Q: What surface of the target does this nanobody cover? The target is a plasmid-related protein from Paracidovorax, possibly a single domain of it.

Target sequence: MSAADDHGPAGFDETLWAHRCAELAARARGRSGAVWELYVRNLSADVDEVMPTVPTAARQRAAEIARDFGYETREVLAAEAPHPGQCAHFLPFDSCPLGCGSVEEHE

Starting nanobody: QLQLVESGGGLVQPGGSLRLSCEASGFTFSLAFMGWYRQAPGKQRELVAYIDFLRYAEYADSVKGRFTISRDNAKNTVYLQMNSLRPEDTAIYYCAKQRGPFGPSNADYWGKGTPVTVSS

The predicted pose of the binder on its target:
């Protein structure tokens, strides 16, 4: 048995990475108020923050695994526009916790 | 090859109970978000419940207190216990694998469905 490494050619542990993604998904769910678009952005930012710890040769595979948890690349997310009736934070104007539904007349 | 196979549907009287099962294969079941959805004739498919890998679950308001989603990772199976059934619960029930929480727009794979009829 080689040095306890049963994860693949590059030494990347797919099972351990999937557990990490699941932890990030739980955090993102708690920060997203049941809003899918906000969940995706929160999860994807957190995955991107930890991706440098993944060997370069394995990063494509790591991203594929993360997609099952809702991950999208910065390129995809940057191409999306808010739907009509949504603020820049992808929330309904009257439901945005950042006050996007507030009347702009006073500022 | 990803497979989701539902079972346990059938005809039941109002007030009765059914337990639906969905046996999964072709993915890492223990880490997946799994959901139950239903579709009555002429209506859109709607989320009934989903469960994450930590067994945190969310339910549609119409079924809270009556339905319970659960999972058995050793059997790669997700269940829906349906109690106090009502005629409005009549639908085809679908198991789904989904990307993350909420749904239905993030459901990637669906089973063929199991019909449930609640009628006297």
């Amino acid at each position: 048995m080689s040095a306890a490494d049963d994860h693949g050619p590059a030494g990347f542990d797919e099972t351990l990475w999937a557990h990490r993604c699941a932890e990030l998904a739980a955090r993102a769910r708690g920060r997203s108020g049941a809003v899918w678009e906000l969940y995706v952005r929160n999860l994807s930012a957190d995955v991107d923050e930890v991706m440098p710890t993944v060997p370069t040769a394995a990063r494509q595979r790591a991203a594929e695994i993360a997609r099952d948890f809702g991950y999208e690349t910065r390129e995809v997310l940057a191409a999306e526009a808010p739907h009509p009736g949504q603020c820049a934070h992808f929330l309904p104007f009257d439901s945005c916790p950042l006050g996007c539904g507030s009347v702009e007349e006073h500022e | 090859q990803l497979q989701l196979v539902e079972s346990g549907g059938g005809l039941v009287q109002p007030g009765g109970s059914l337990r639906l099962s969905c046996e999964a294969s072709g993915f890492t079941f223990s880490l997946a978000f799994m959901g139950w959805y239903r579709q009555a004739p002429g209506k859109q498919r709607e989320l009934v419940a989903y469960i994450d890998f930590l067994r945190y679950a969310e339910y549609a308001d119409s079924v809270k207190g009556r339905f319970t989603i659960s999972r058995d990772n050793a059997k790669n199976t997700v269940y829906l216990q349906m109690n106090s059934l009502r005629p409005e619960d009549t639908a085809i029930y679908y198991c789904a694998k989904q990307r993350g929480p909420f749904g239905p727009s993030n459901a990637d794979y669906w089973g063929k469905g199991t019909p449930v009829t609640v009628s006297s």

A: It covers a mostly helical surface. The target's A18, A22, W36, Y39 and F69 offer nonpolar packing, while R29, R67, D68 and E72 supply charges. Every structure and change in binding discussed here is a computed prediction, unconfirmed by measurement. Numbering is sequential along each chain and follows no antibody scheme.

Q: Taking the start as the working design, what does the binder substitution F53W do?

A: The mutant ranks worse. In CDR2, F53 rests against the target's A22, whereas the tryptophan version cannot be placed reliably. The larger double ring may be too bulky here.

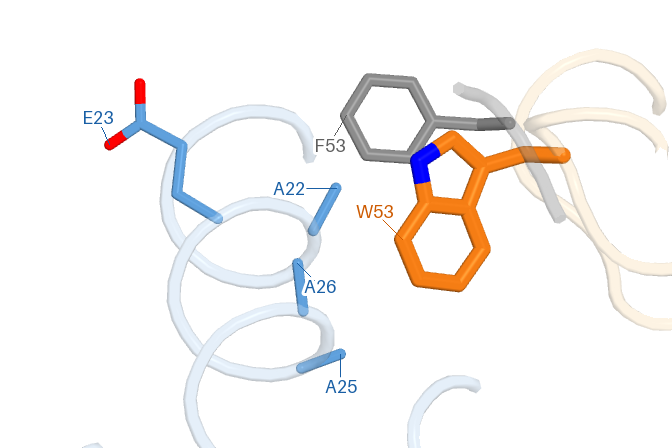
F53W near target A22, E23, A25 and A26, with the old side chain gray, the new one orange and target residues blue. Only one of the repeated predictions is pictured each time, with dashes for its possible hydrogen bonds; the text counts only contacts that most of the models share.

Q: What about L31Y with Y56F?

A: The pair is expected to enhance affinity, and both enter the working design. In CDR1, L31 touches the target's A18, while tyrosine also reaches E14 and I65. In CDR2, either ring at position 56 lies against the target's R29. The wider reach of Y31 is a plausible cause, though this mutant does not separate the substitutions.

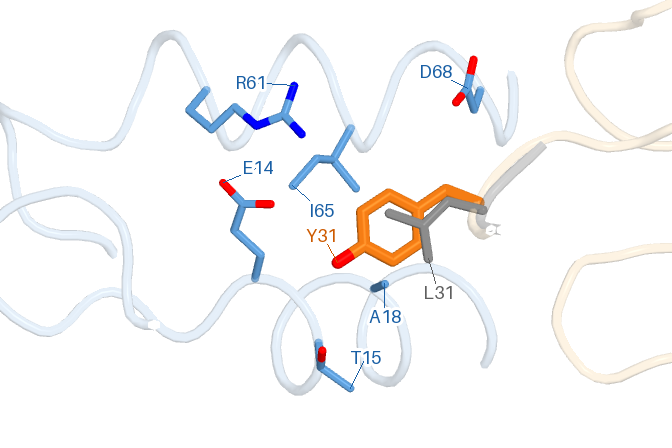
L31Y among target E14, A18 and I65.

Q: How does R99P fare?

A: It ranks far worse. R99, in CDR3, leans on the target's R67 and forms a salt bridge with E72. With proline, no dependable complex emerges. Proline cannot pair with a charge, and it may also distort the loop.

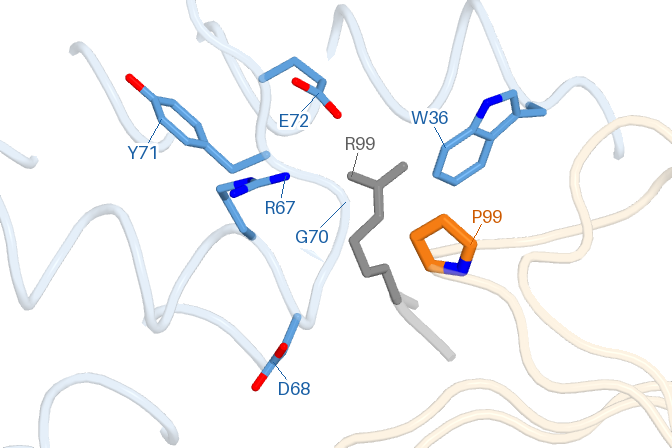
R99P beside target R67, D68 and E72.

Q: And F33I together with S105P?

A: These are expected to reduce affinity sharply. In CDR1, F33 contacts the target's D68 and F69, while S105 in CDR3 only grazes W36. The mutant's placement is uncertain, and either the lost ring or a stiffened loop could be responsible.

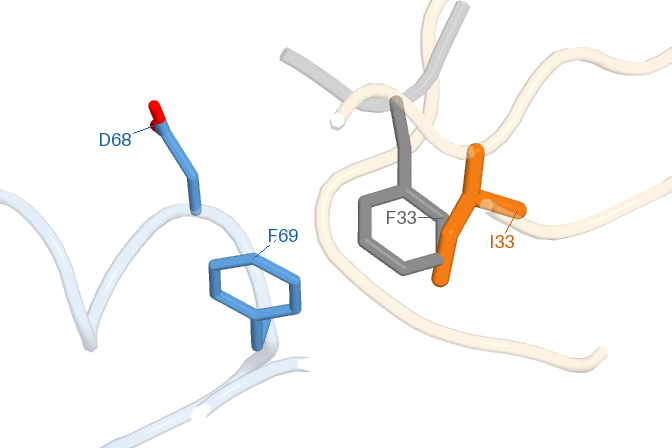
F33I next to target D68 and F69.

Q: What happens with N106D?

A: The mutant ranks far worse. N106 in CDR3 sits against the target's W36, and aspartate yields no convincing binding arrangement. Since the two side chains are nearly the same shape, the likely difficulty is a negative charge pressed against an aromatic surface.

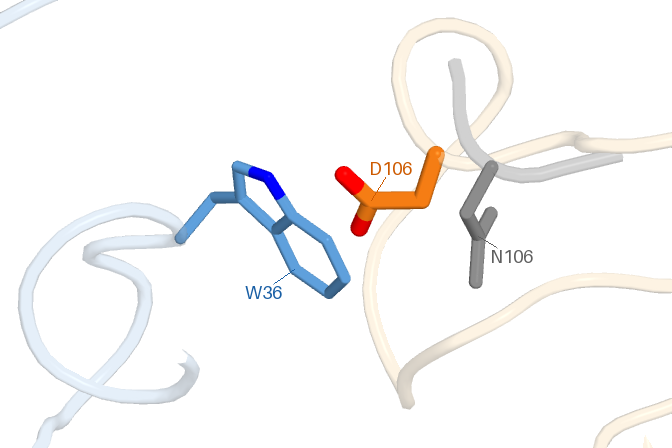
N106D alongside target W36.

Q: What does Y31M do?

A: It is expected to reduce affinity greatly. Y31 spans the target's E14, A18 and I65, but the methionine mutant has no trustworthy fit. A flexible chain seems a poor replacement for the broad ring and its polar tip.

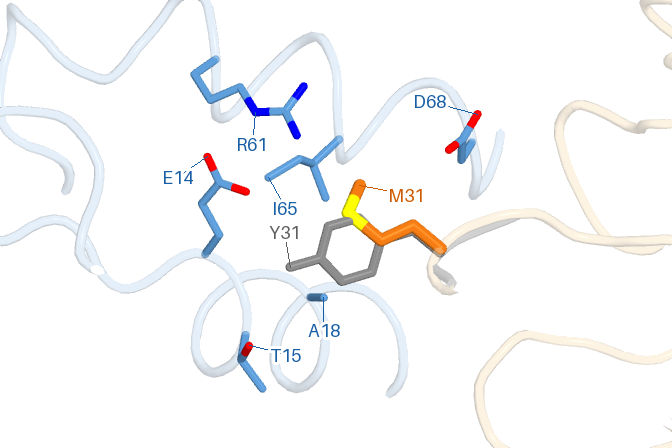
Y31M with target E14, A18 and I65.

Q: How about P104G?

A: This ranks far better and joins the working design. Neither residue at this CDR3 position makes lasting contact with the target, so direct contacts do not explain it. Elsewhere, the binder's Y31 gains a hydrogen bond to E14 and its R99 settles against W36, while its L54 leaves H19. Glycine may free the loop enough for the binder to seat differently.

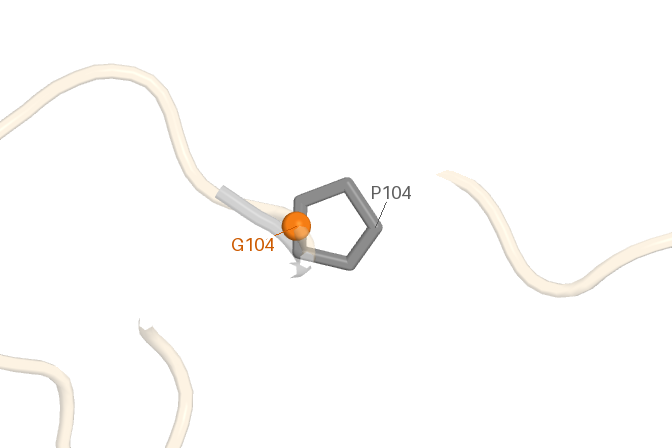
P104G, with no target residue near enough to be drawn.

Q: What comes of combining R99G and F102E?

A: The combination ranks far worse. R99 meets the target's W36 and E72, and F102, also in CDR3, nestles among R29, A34, W36 and Y39. The mutant cannot be positioned with confidence. It removes a salt-bridge partner and puts an acid at a largely nonpolar site, and either could be costly.

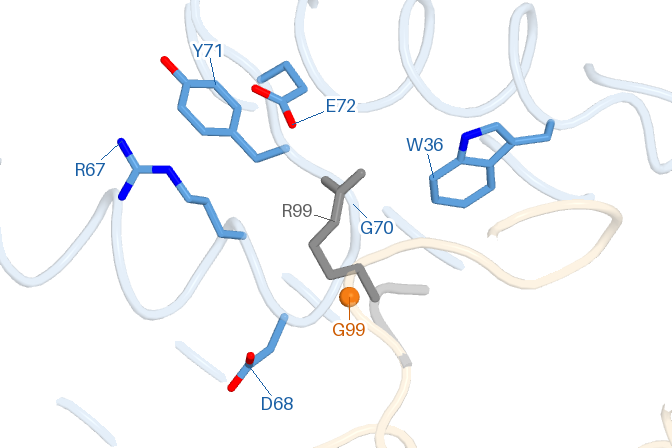
R99G near target W36, R67 and E72.

Q: And R99S with S105T?

A: They are expected to reduce affinity substantially. The modelled complex becomes unreliable. Serine lacks the length and charge that R99 uses to pair with the target's E72, while threonine adds a methyl where S105 skims W36. Their separate effects are unknown.

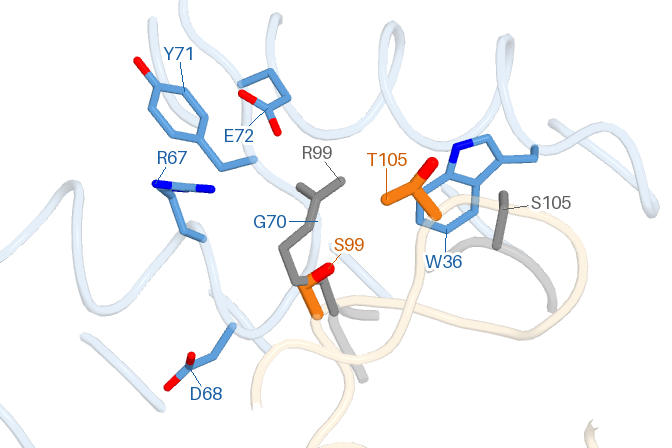
R99S and S105T beside target W36, R67 and E72.

Q: Where does Y31V plus F53Q rank?

A: Far worse than the working design. V31 touches the target's A18, H19, A22 and F69, giving up tyrosine's hold on E14 and I65. Q53 contacts A22 and hydrogen-bonds to its backbone, whereas F53 covers A18, H19 and F69. Other contacts shift too, and the binder's G100 loses its backbone hydrogen bond with D68. This suggests a displaced binder whose new contacts fail to repay the lost ones.

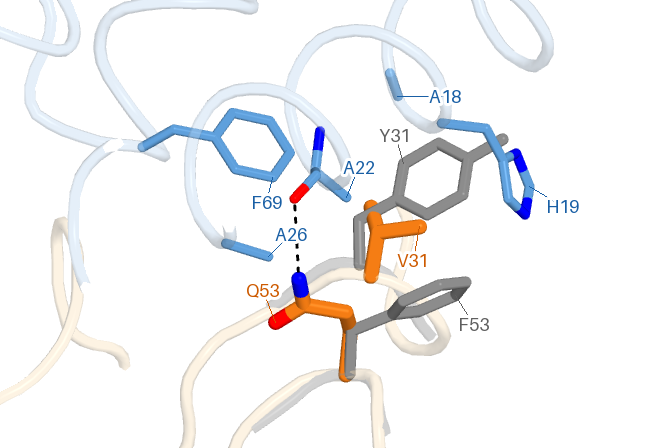
Y31V and F53Q among target A18, H19, A22 and F69.

Q: What is the prediction for F33R with D52P?

A: This mutant ranks far worse. F33 lies on the target's D68 and F69, and D52 in CDR2 brushes R29. After substitution, no clear binding mode remains. Arginine may suit the surface of F69 poorly, or proline may bend CDR2.

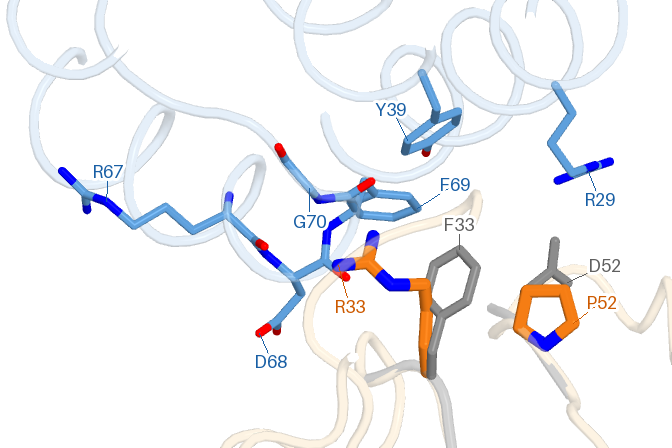
F33R and D52P near target R29, D68 and F69.

Q: What does R99V do?

A: It is expected to reduce affinity markedly. Valine keeps contact with the target's W36 but loses the salt bridge to E72, and the binder's Y31 loses its hydrogen bond to E14. Nonpolar packing alone appears insufficient at position 99.

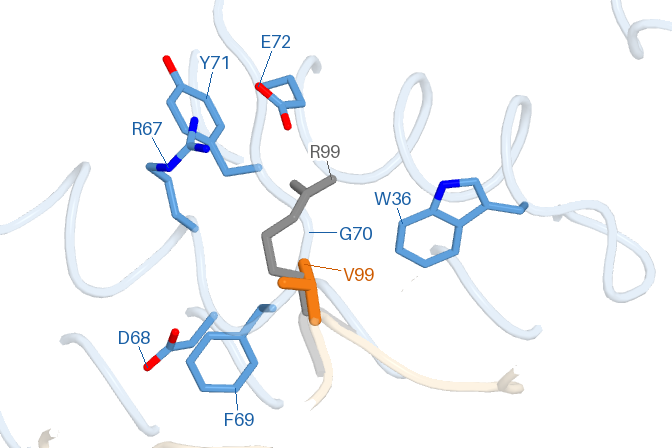
R99V with target W36, R67 and E72.

Q: And A32L?

A: It ranks worse. Both residues at this CDR1 position hardly reach the target's D68, but other contacts move. The binder's Y31 shifts its hydrogen bonding from E14 to T15, its F53 leaves F69, and its R99 leaves W36. The added bulk probably acts indirectly.

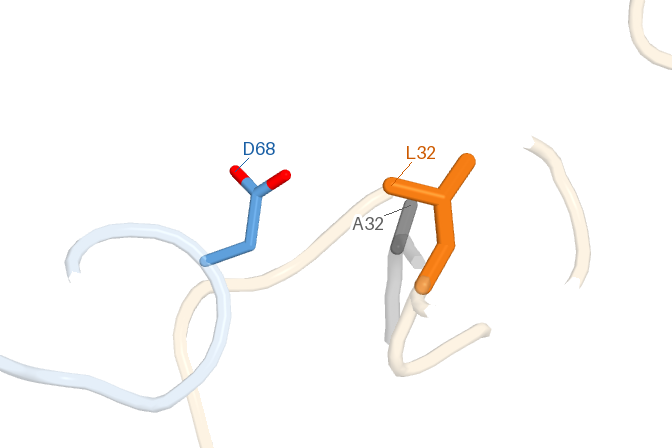
A32L next to target D68.

Q: How does R99N compare?

A: It ranks far worse. Arginine contacts the target's W36 and E72, while asparagine gives no well-defined complex. A short, neutral amide can form hydrogen bonds, but apparently cannot stand in for a long, positive side chain.

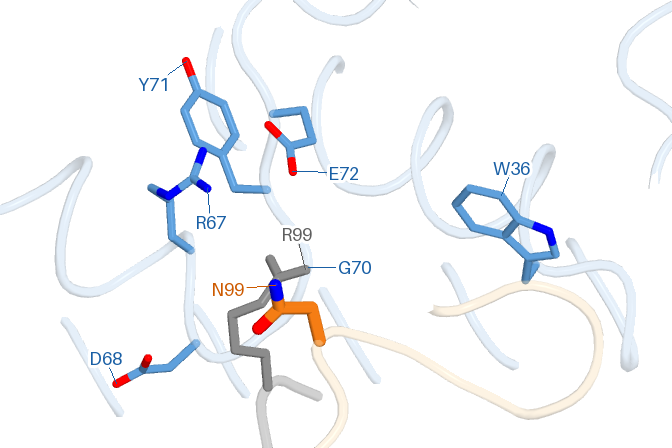
R99N beside target W36, D68 and E72.

Q: What about P101I?

A: This substitution is expected to reduce affinity considerably. P101 in CDR3 fits against the target's R29 and Y39, and the isoleucine mutant's position is unresolved. Proline may provide both a compact surface and a useful backbone bend.

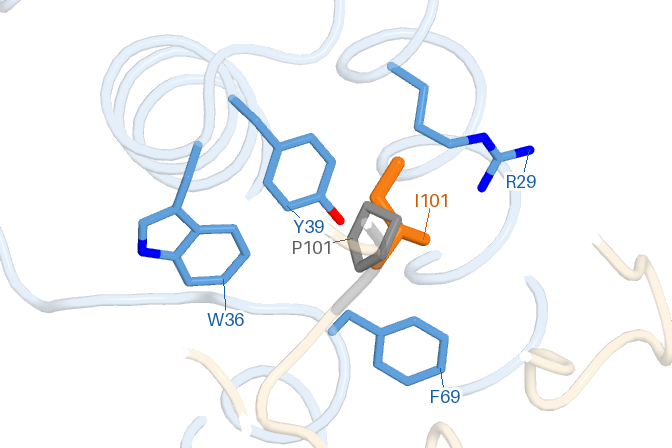
P101I near target R29, W36 and Y39.

Q: What happens with F53Y?

A: It is expected to enhance affinity and is carried into the working design. Tyrosine keeps the ring's contacts with the target's A18, H19 and F69 and adds A22. The binder's Y31 loses its packing against E14 but retains the hydrogen bond. No hydrogen bond appears for the new hydroxyl, so the gain may come from a closer fit.

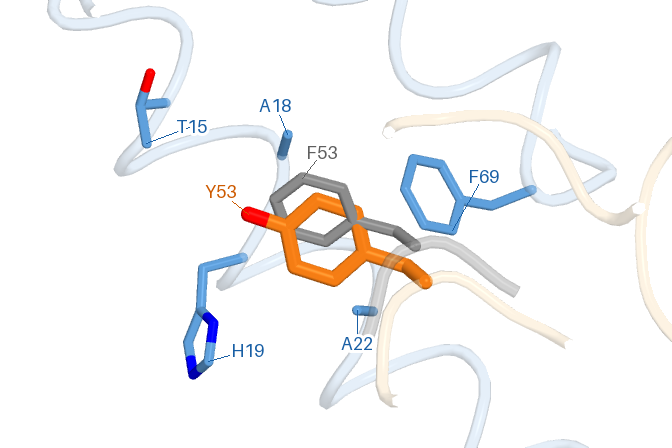
F53Y among target A18, H19, A22 and F69.

Q: And Y31I with Y53L?

A: The pair ranks worse. I31 still touches the target's A18 and I65 but cannot hydrogen-bond to E14. L53 meets the same target residues as Y53. The missing bond or a less complete fit without the rings could explain this, since having the same neighbours does not mean packing equally well.

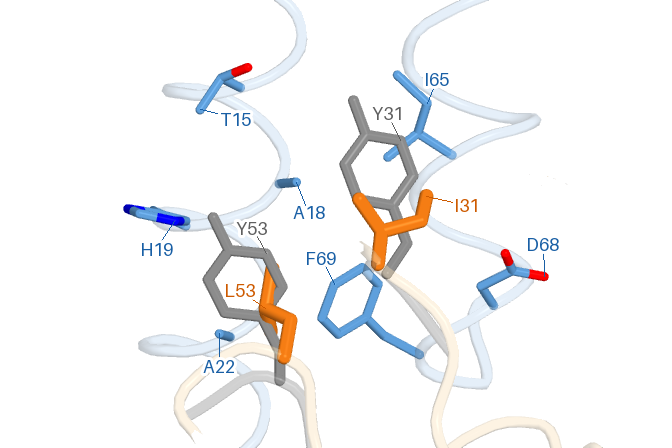
Y31I and Y53L with target A18, H19, I65 and F69.

Q: How does P101L fare?

A: It ranks far worse. Proline's seat against the target's R29 and Y39 gives way to an uncertain arrangement. As with isoleucine, a larger hydrophobic side chain seems unable to replace proline's shape.

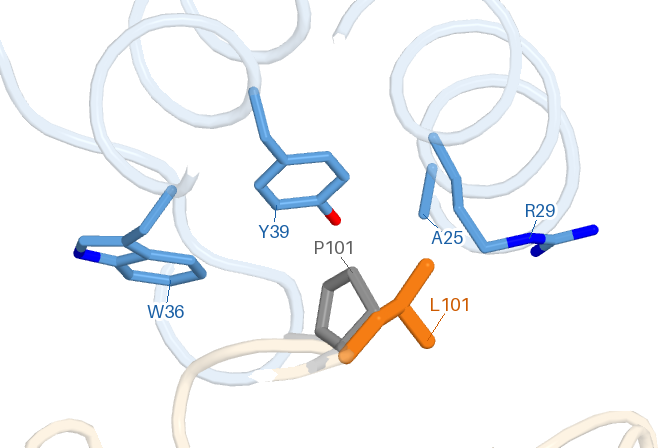
P101L beside target A25, R29, W36 and Y39.

Q: What about D52Q with R99Y?

A: Together they are expected to reduce affinity strongly. In the working design, D52 forms a salt bridge with the target's R29, and R99 forms one with E72 despite the positive R67 nearby. The mutant has no credible docking geometry. Both charges are removed, so neither substitution can be singled out.

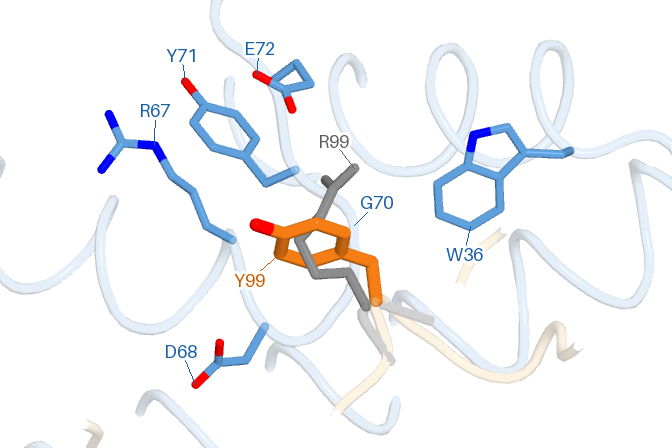
R99Y near target W36, R67 and E72.

Q: Which design ranks best overall?

A: The one carrying L31Y, F53Y, Y56F and P104G. It ranks far better than the start, and its interface is predicted with confidence.

Final sequence: QLQLVESGGGLVQPGGSLRLSCEASGFTFSYAFMGWYRQAPGKQRELVAYIDYLRFAEYADSVKGRFTISRDNAKNTVYLQMNSLRPEDTAIYYCAKQRGPFGGSNADYWGKGTPVTVSS

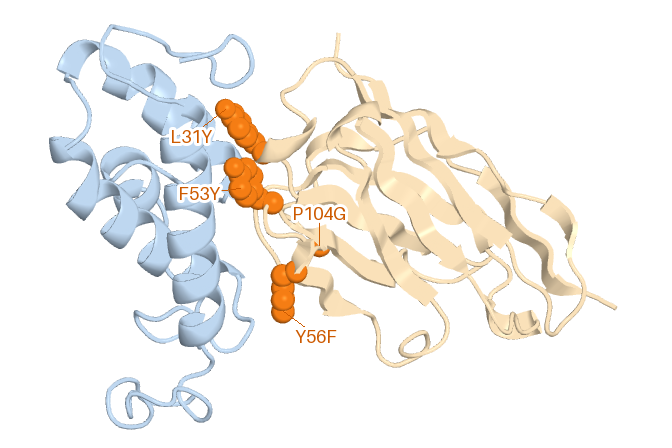
The whole final complex, with the target pale blue, the binder pale orange and side chains that differ from the start as orange spheres.

Q: What does this target want from a binder?

A: The predictions favor aromatic rings over the helical patch around the target's A18. Tyrosine at binder position 31 covers A18 and I65 and hydrogen-bonds to E14, while tyrosine at 53 covers A18, H19, A22 and F69. The binder's F33, L54 and F56 add packing against F69, A22 and R29 respectively, though their individual worth is not isolated.

In CDR3, they favor arginine at 99 to reach the target's E72, proline at 101 against R29 and Y39, neutral asparagine at 106 against W36, and glycine over proline at 104. The modelled interface also places the binder's F102 among R29, A34, W36 and Y39, pairs its D52 with R29, and ties its K97 and the backbone of G100 to D68.

They disfavor every replacement of R99 considered here, bulky aliphatic residues at 101, aspartate at 106, tryptophan at 53, leucine at 32 and methionine at 31. Mutants that remove the rings at 33, 53 or 102 also rank worse, although each carries a second substitution that may share the blame.